The target is PTS sugar transporter subunit IIB.

Target sequence: MLKVVTVCGMGVGTSLIMKMTVEKALERIDVKANVEHWDMGTVESQSADLIVTTRDFEKNFKDREDVVFLDNPVDEESAEEKLRIYFEERE

Starting nanobody, numbered sequentially along the chain: QVQLVETGGGLVQAGGSLRLSCAASGNIDGIAAYGWFRQAPGKQRELVAAIDNLDLAFYADSVKGRFTISRDNTKGSVYLQMNSLKPEDTAVYYCAAFQEIGPSSSEVYWGRGTQVTVSS

In silico complex, binder last:
Amino acid sequence: MLKVVTVCGMGVGTSLIMKMTVEKALERIDVKANVEHWDMGTVESQSADLIVTTRDFEKNFKDREDVVFLDNPVDEESAEEKLRIYFEERE
Amino acid sequence: QVQLVETGGGLVQAGGSLRLSCAASGNIDGIAAYGWFRQAPGKQRELVAAIDNLDLAFYADSVKGRFTISRDNTKGSVYLQMNSLKPEDTAVYYCAAFQEIGPSSSEVYWGRGTQVTVSS
Repeated sequence: MLKVVTVCGMGVGTSLIMKMTVEKALERIDVKANVEHWDMGTVESQSADLIVTTRDFEKNFKDREDVVFLDNPVDEESAEEKLRIYFEERE
Repeated sequence: QVQLVETGGGLVQAGGSLRLSCAASGNIDGIAAYGWFRQAPGKQRELVAAIDNLDLAFYADSVKGRFTISRDNTKGSVYLQMNSLKPEDTAVYYCAAFQEIGPSSSEVYWGRGTQVTVSS
């Protein structure tokens, strides 16, 4: 089971919103995953298969390829598109 | 346990406005965000607006500039002001609460929904 994590430094609320958005997007593209919300410290100390975060944190993840950036944490269609591209590139 | 009750739905002409209210009760400590979702006939439920516990608000592109989410912490109330309504906004609108229940663990609570119908 893939582990996908949502991360935002602004607060737990935004990470939870993104978790819902990502869960819906992954369901729509037929990718089975366990989605969790993490803080930034947990991301630095533990591993996940994919990190989803906002563009505000691009610098924190600049050297990684296992990251997807959302521009709008509530936009399910945009998240779906970005995640679909991510997984298609890795087939 | 969190209970959510929506009010304010109804029938309105295109171009009109409605204000939805959501009253949260029960164990509302630990709620980190609220959202308004909508579900039109034959479609999946979609998130249209959310507000976090720092009062940062987010909107789906289809409603930006027309809808405003707000909350009143003292009452446990969440609102959705809907202006410039269009027939495609016709849906059942649901209030949702996002509660952190542990490290990396959360719950989502749903209201029963309120119907909004926009006639042309």

Every structure and every verdict on binding here comes from computation, not measurement.

The first trial is Ser104Gly+Val108Thr, both in the binder's CDR3 loop. Ser104 hydrogen-bonds to the backbone of target His37, and Val108 rests against target Met20. With this pair, interaction with the target is predicted to be favoured, and the variant becomes the working design. Both new residues make only glancing contact, while binder Pro103 settles against target Trp38 and some contacts with target Val12, Met20 and Lys24 disappear. Glycine may let the loop reposition, but neither edit can be credited alone.

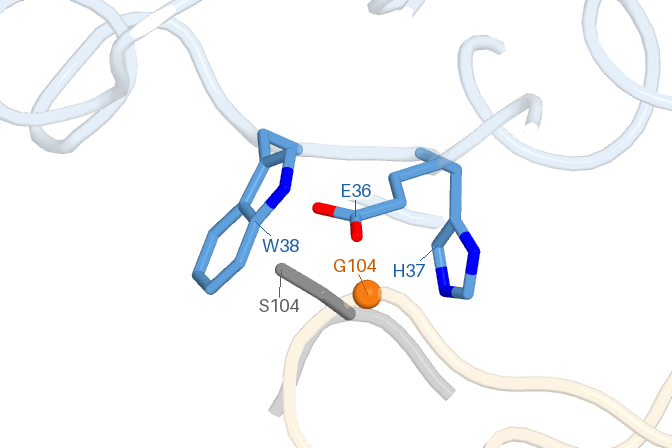
Ser104Gly beside target Glu36, His37 and Trp38, with the old side chain gray, the new residue orange and the target's residues blue. The close-ups each come from a single predicted structure, whose polar contacts are dashed; only those that persist from model to model count as bonds in the text.

Ser106Asp replaces a CDR3 serine that lies against target Leu16 and hydrogen-bonds to target Lys19. The edit impairs predicted binding and is dropped. Aspartate keeps the Leu16 contact, forms a salt bridge with Lys19 and hydrogen-bonds to target His37, but binder Pro103 leaves target Trp38. That loss, or the cost of stripping water from a carboxylate, may outweigh the new bonds.

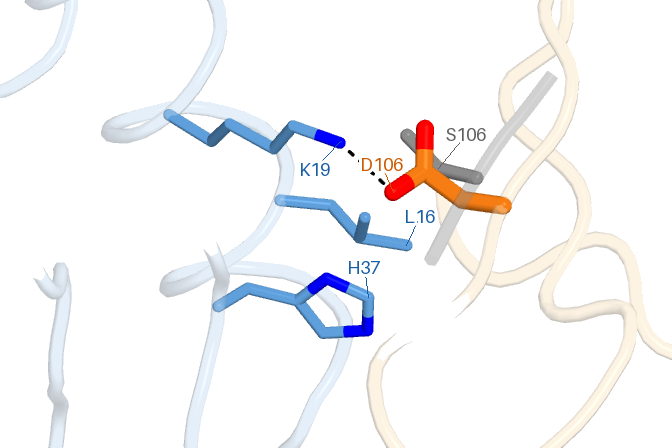
Ser106Asp with target Leu16, Lys19 and His37.

Asp52Tyr alters CDR2, where the aspartate sits against target Gly13 and hydrogen-bonds to target Thr14. With tyrosine in place, the binder is expected to bind far worse, so Asp52 stays. The variant cannot be placed reliably on the target, leaving its contacts unknown. A bulky ring plausibly does not fit where a short polar group approaches the helix so closely.

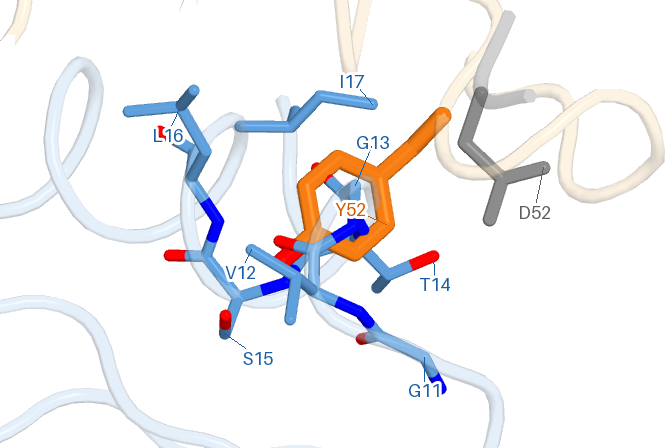
Asp52Tyr laid onto the earlier design's pose, beside target residues Gly11 through Ile17.

Phe58Trp enlarges a CDR2 ring that contacts target Thr14, Ile17, Pro73 and Val74. This binder is predicted to bind about as avidly as the working design, which keeps phenylalanine. Tryptophan holds the same partners except Ile17, suggesting that this largely nonpolar patch accommodates a larger ring without rewarding it.

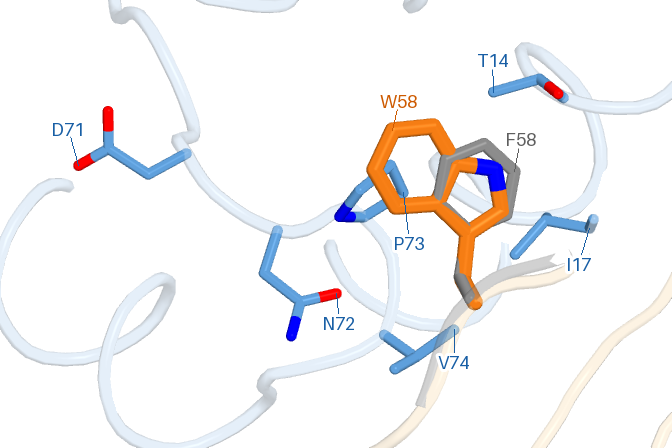
Phe58Trp among target Thr14, Ile17, Pro73 and Val74.

Ser105Asn changes a CDR3 residue that only brushes target Lys19 and His37. The modelled interaction is essentially unaffected, and serine is retained. Asparagine grazes the same residues, so its amide apparently finds no useful partner.

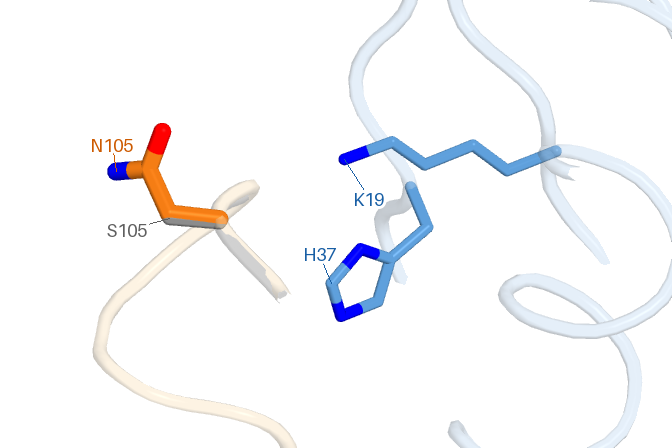
Ser105Asn near target Lys19 and His37.

Ala32Val is in CDR1, where alanine lightly touches target Gly13 and Leu16. The edit weakens computed binding and is set aside. Valine presses against target Val12, Gly13 and Leu16, and binder Leu47 gains a backbone hydrogen bond with target Glu76, but binder Glu100 loses a hydrogen bond to target His37. The branched side chain may win its contacts by disturbing the neighbouring CDR3.

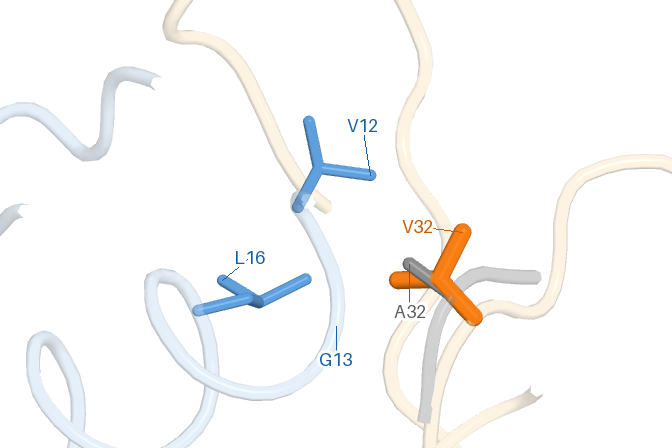
Ala32Val with target Val12, Gly13 and Leu16.

Ser105Asn+Ser106Arg replaces both the loosely engaged Ser105 and Ser106, the partner of target Leu16 and Lys19. With both in place, predicted binding is about the same, and neither is kept. Asn105 has no lasting contact. Arg106 lies along target Leu16 and Met20 and forms a salt bridge with target Glu23, but brings its positive charge near Lys19. The binder's framework gains contacts while its Asp52, Phe58 and Phe98 lose some packing, so gains and losses may cancel.

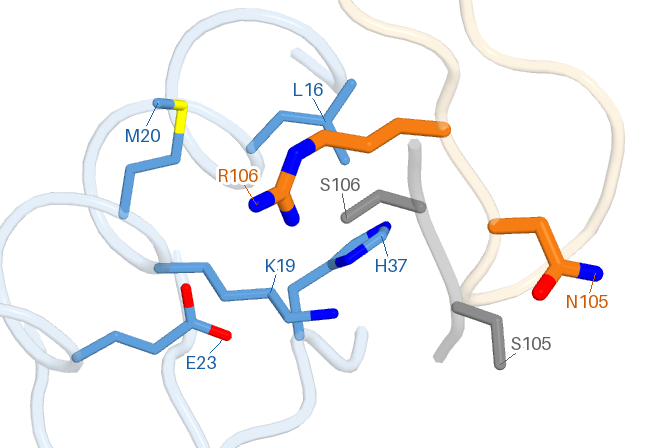
Ser105Asn+Ser106Arg with target Leu16, Lys19, Met20, Glu23 and His37.

Pro103Arg removes the CDR3 proline that leans on target Trp38. The variant is expected to bind about as avidly as the working design and is not adopted. Arginine finds no stable partner, but binder Gly104 gains a backbone hydrogen bond to target His37, perhaps compensating for the lost ring contact.

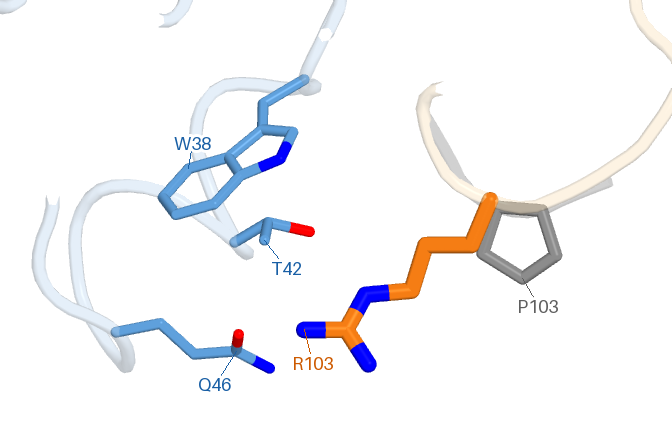
Pro103Arg with target Trp38, Thr42 and Gln46.

Pro103Gly takes the same proline off target Trp38 and leaves no side chain. Under this variant, the computed interaction is favoured, and it becomes the working design. Gly103 merely skims target Glu36 and Trp38, yet the backbone of binder Gly104 now hydrogen-bonds to target Lys19 and His37, including main-chain pairing with His37. Releasing proline's constraint probably lets the loop align with the target's strand. An edit can thus act through its neighbour.

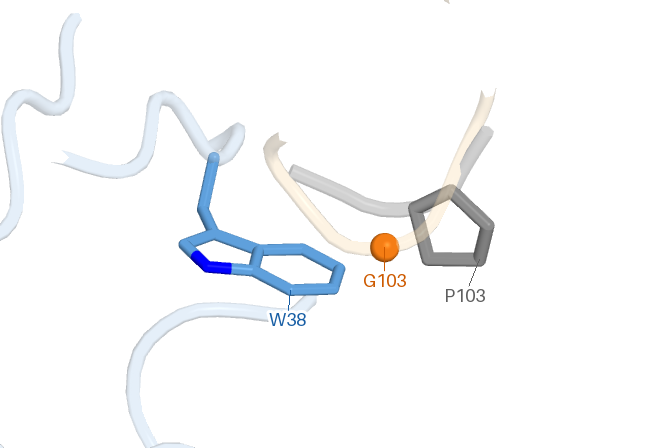
Pro103Gly beside target Trp38.

Gly104Asn adds a side chain to the residue whose backbone now bonds to target Lys19 and His37. It greatly impairs predicted binding, so glycine stays. Asparagine hydrogen-bonds to target Glu36 and keeps a backbone bond to His37, but the main-chain pairing and the Lys19 bond vanish, and binder Ser106 comes off target Leu16. The close approach to the strand likely depends on glycine's small size or backbone freedom.

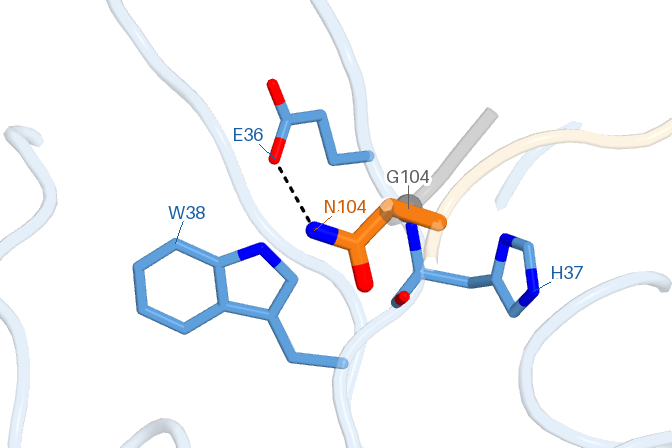
Gly104Asn with target Glu36, His37 and Trp38.

Phe58Leu+Thr108Ala changes the ring covering target Thr14, Ile17, Pro73 and Val74, along with a threonine that just reaches target Met20. With both in place, the binder is modelled as binding far worse, and the pair is discarded. Leucine keeps the ring's partners, Ala108 makes no consistent contact, and binder Asp52 loses its hydrogen bond to Thr14, although some contacts form elsewhere. Leucine may support CDR2 less well, but the effects of the edits cannot be separated.

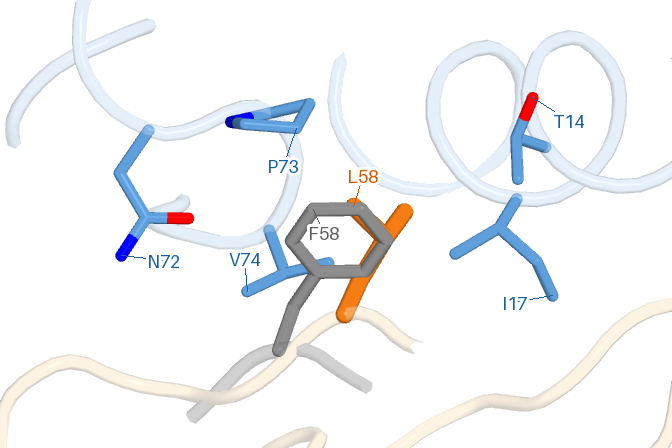
Phe58Leu among target Thr14, Ile17, Pro73 and Val74.

Ala32Pro revisits the CDR1 alanine, now in faint contact with target Val12, Gly13 and Leu16. This binder is predicted to bind about as avidly as the working design, so alanine remains. Proline nestles against Val12 and Leu16, and binder Leu47 gains a backbone hydrogen bond with target Glu76. As with valine, extra nonpolar contact here brings no evident benefit, though the compact ring seems easier to accommodate.

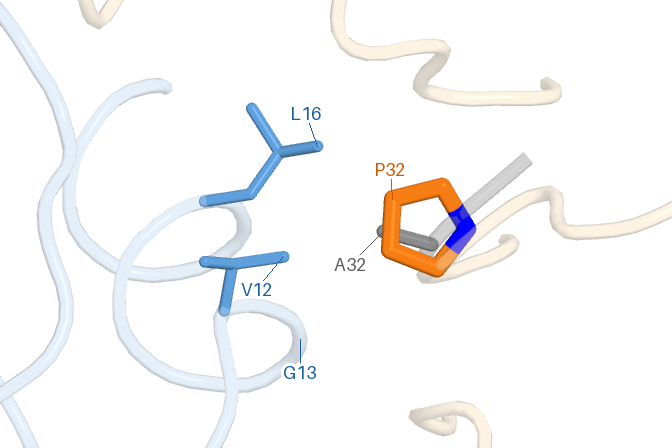
Ala32Pro with target Val12, Gly13 and Leu16.

Ser106Lys replaces the serine that touches target Leu16 and hydrogen-bonds to target Lys19. The predicted interaction is strongly disfavoured, and the edit is dropped. Lysine still meets Leu16, but trades the hydrogen bond for a like charge beside Lys19. Binder Ala33 and Phe58 also slip off target Ile17, and binder Asp52 off target Gly13, despite gains elsewhere. Repulsion is a likely cause; the earlier arginine may have offset it through its salt bridge with target Glu23.

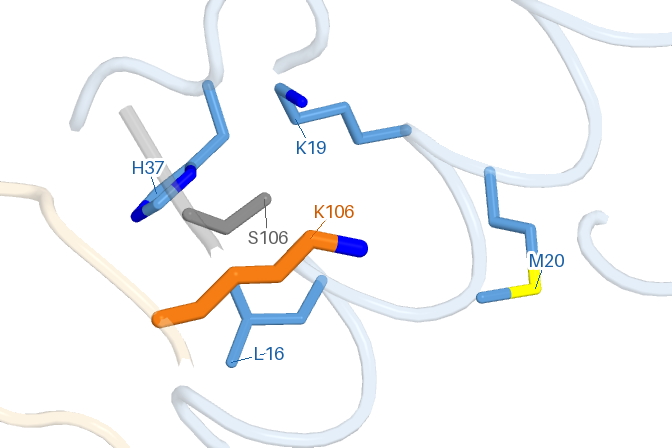
Ser106Lys with target Leu16, Lys19, Met20 and His37.

Ser105Thr+Ser106Gly again changes the adjacent serines, the first near target Lys19 and His37, the second engaging target Leu16 and Lys19. The pair sharply reduces computed binding and is not kept. Both new residues only graze His37, binder Gly104 loses its bond to Lys19, and binder Phe58 leaves target Ile17. Removing the Ser106 hydroxyl may unfasten the loop, though the branched threonine could also contribute.

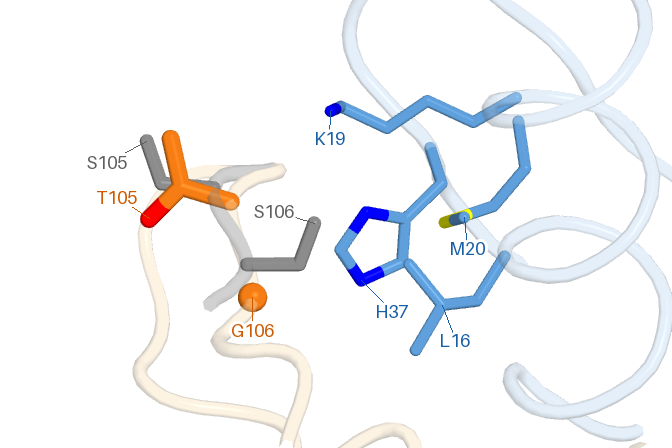
Ser105Thr+Ser106Gly with target Leu16, Lys19, Met20 and His37.

Ser105Asn comes up again, now in a loop carrying Gly103, with the serine still at the fringe of target Lys19 and His37. With asparagine in place, expected binding is much the same, and the working design stands. The contacts remain faint, which again suggests that this side chain contributes little.

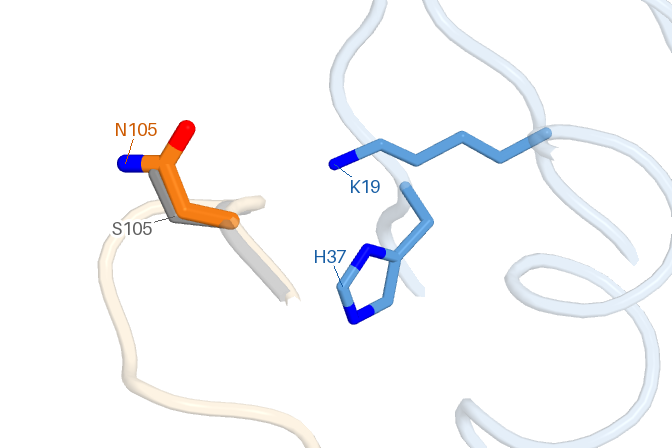
Ser105Asn beside target Lys19 and His37.

Ala33Val+Phe58Ile alters CDR1 and CDR2 residues that both meet target Ile17, with Phe58 also covering target Thr14, Pro73 and Val74. This binder is predicted to bind far less avidly than the working design and is set aside. No dependable bound arrangement emerges, so contacts cannot explain the result. Branching close to the backbone might crowd Ile17, or the aromatic ring may be missed; either edit could be responsible.

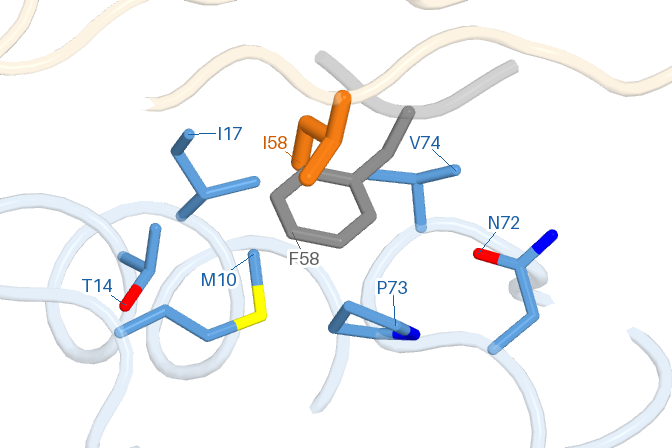
Phe58Ile among target Thr14, Ile17, Pro73 and Val74.

Glu100Asp shortens a CDR3 side chain that now only brushes target Val12, Leu16 and His37. Under this variant, the modelled interaction is favoured, and the edit joins the working design. Aspartate sits against Val12 and hydrogen-bonds to His37, while binder Leu47 gains a backbone hydrogen bond with target Glu76. Since the charge is unchanged, the benefit probably comes from a shorter, less mobile side chain holding its carboxylate in place.

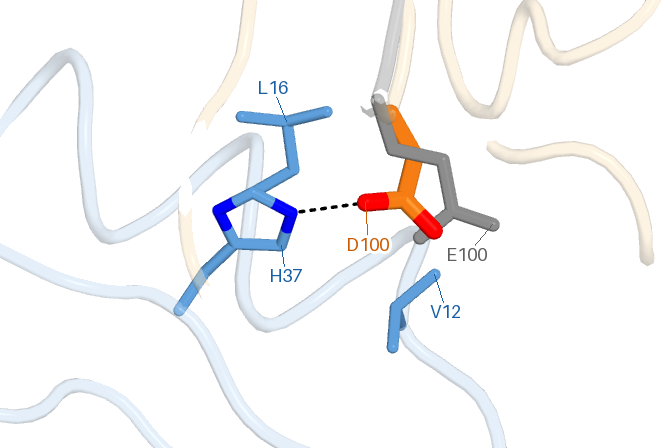
Glu100Asp with target Val12, Leu16 and His37.

Gly103Asn restores a side chain where glycine skims target Glu36 and Trp38. It hardly moves predicted binding, and glycine is retained. Asparagine touches the same residues just as lightly. The earlier gain here may therefore owe more to removing proline than to glycine itself, although arginine shows that not every replacement delivers it.

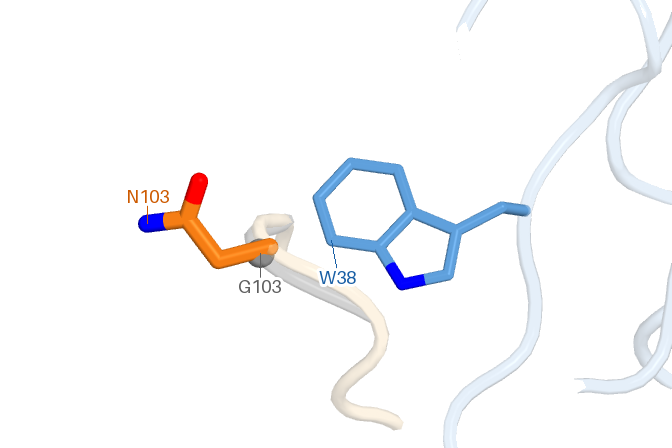
Gly103Asn beside target Trp38.

The best design overall carries Glu100Asp+Pro103Gly+Ser104Gly+Val108Thr, all in CDR3. It is predicted to bind far better than the starting nanobody, and its interface is modelled with confidence.

Final sequence: QVQLVETGGGLVQAGGSLRLSCAASGNIDGIAAYGWFRQAPGKQRELVAAIDNLDLAFYADSVKGRFTISRDNTKGSVYLQMNSLKPEDTAVYYCAAFQDIGGGSSETYWGRGTQVTVSS

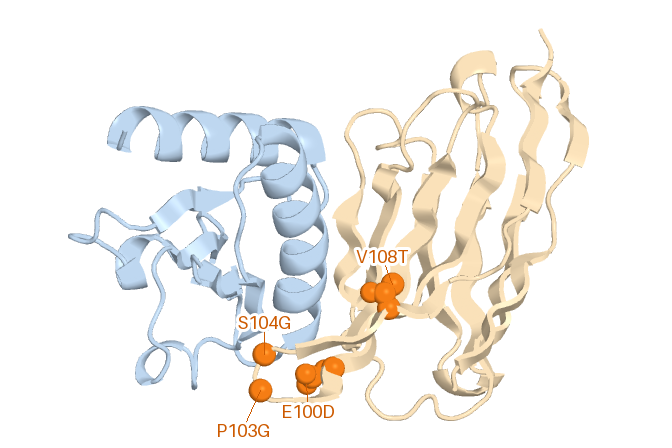
The whole final complex, with the target pale blue, the binder pale orange and the side chains that differ from the start as orange spheres.

The predictions favour a binder that covers the target's nonpolar helical surface and lays a flexible loop against the strand bearing target His37. Binder Ala33, Ala50 and Phe58 surround target Ile17, binder Leu47 meets target Val74, and binder Phe98 covers target Leu16 and Met20. An aromatic ring looks safest at binder position 58, although aliphatic replacements appear only alongside other edits. Nearby, the short polar Asp52 supplies a hydrogen bond to target Thr14.

In the binder's CDR3, the predictions favour aspartate at 100, glycine or asparagine at 103, glycine at 104 for backbone pairing with target His37, and serine at 106 for target Leu16 and Lys19. Position 105 accepts serine or asparagine, and the separate value of Thr108 is unresolved. They disfavour a bulky ring at 52, valine at 32, asparagine at 104, and aspartate or lysine at 106. Added contacts are best avoided when they come at the expense of the existing hydrogen bonds to target Thr14, Lys19 and His37.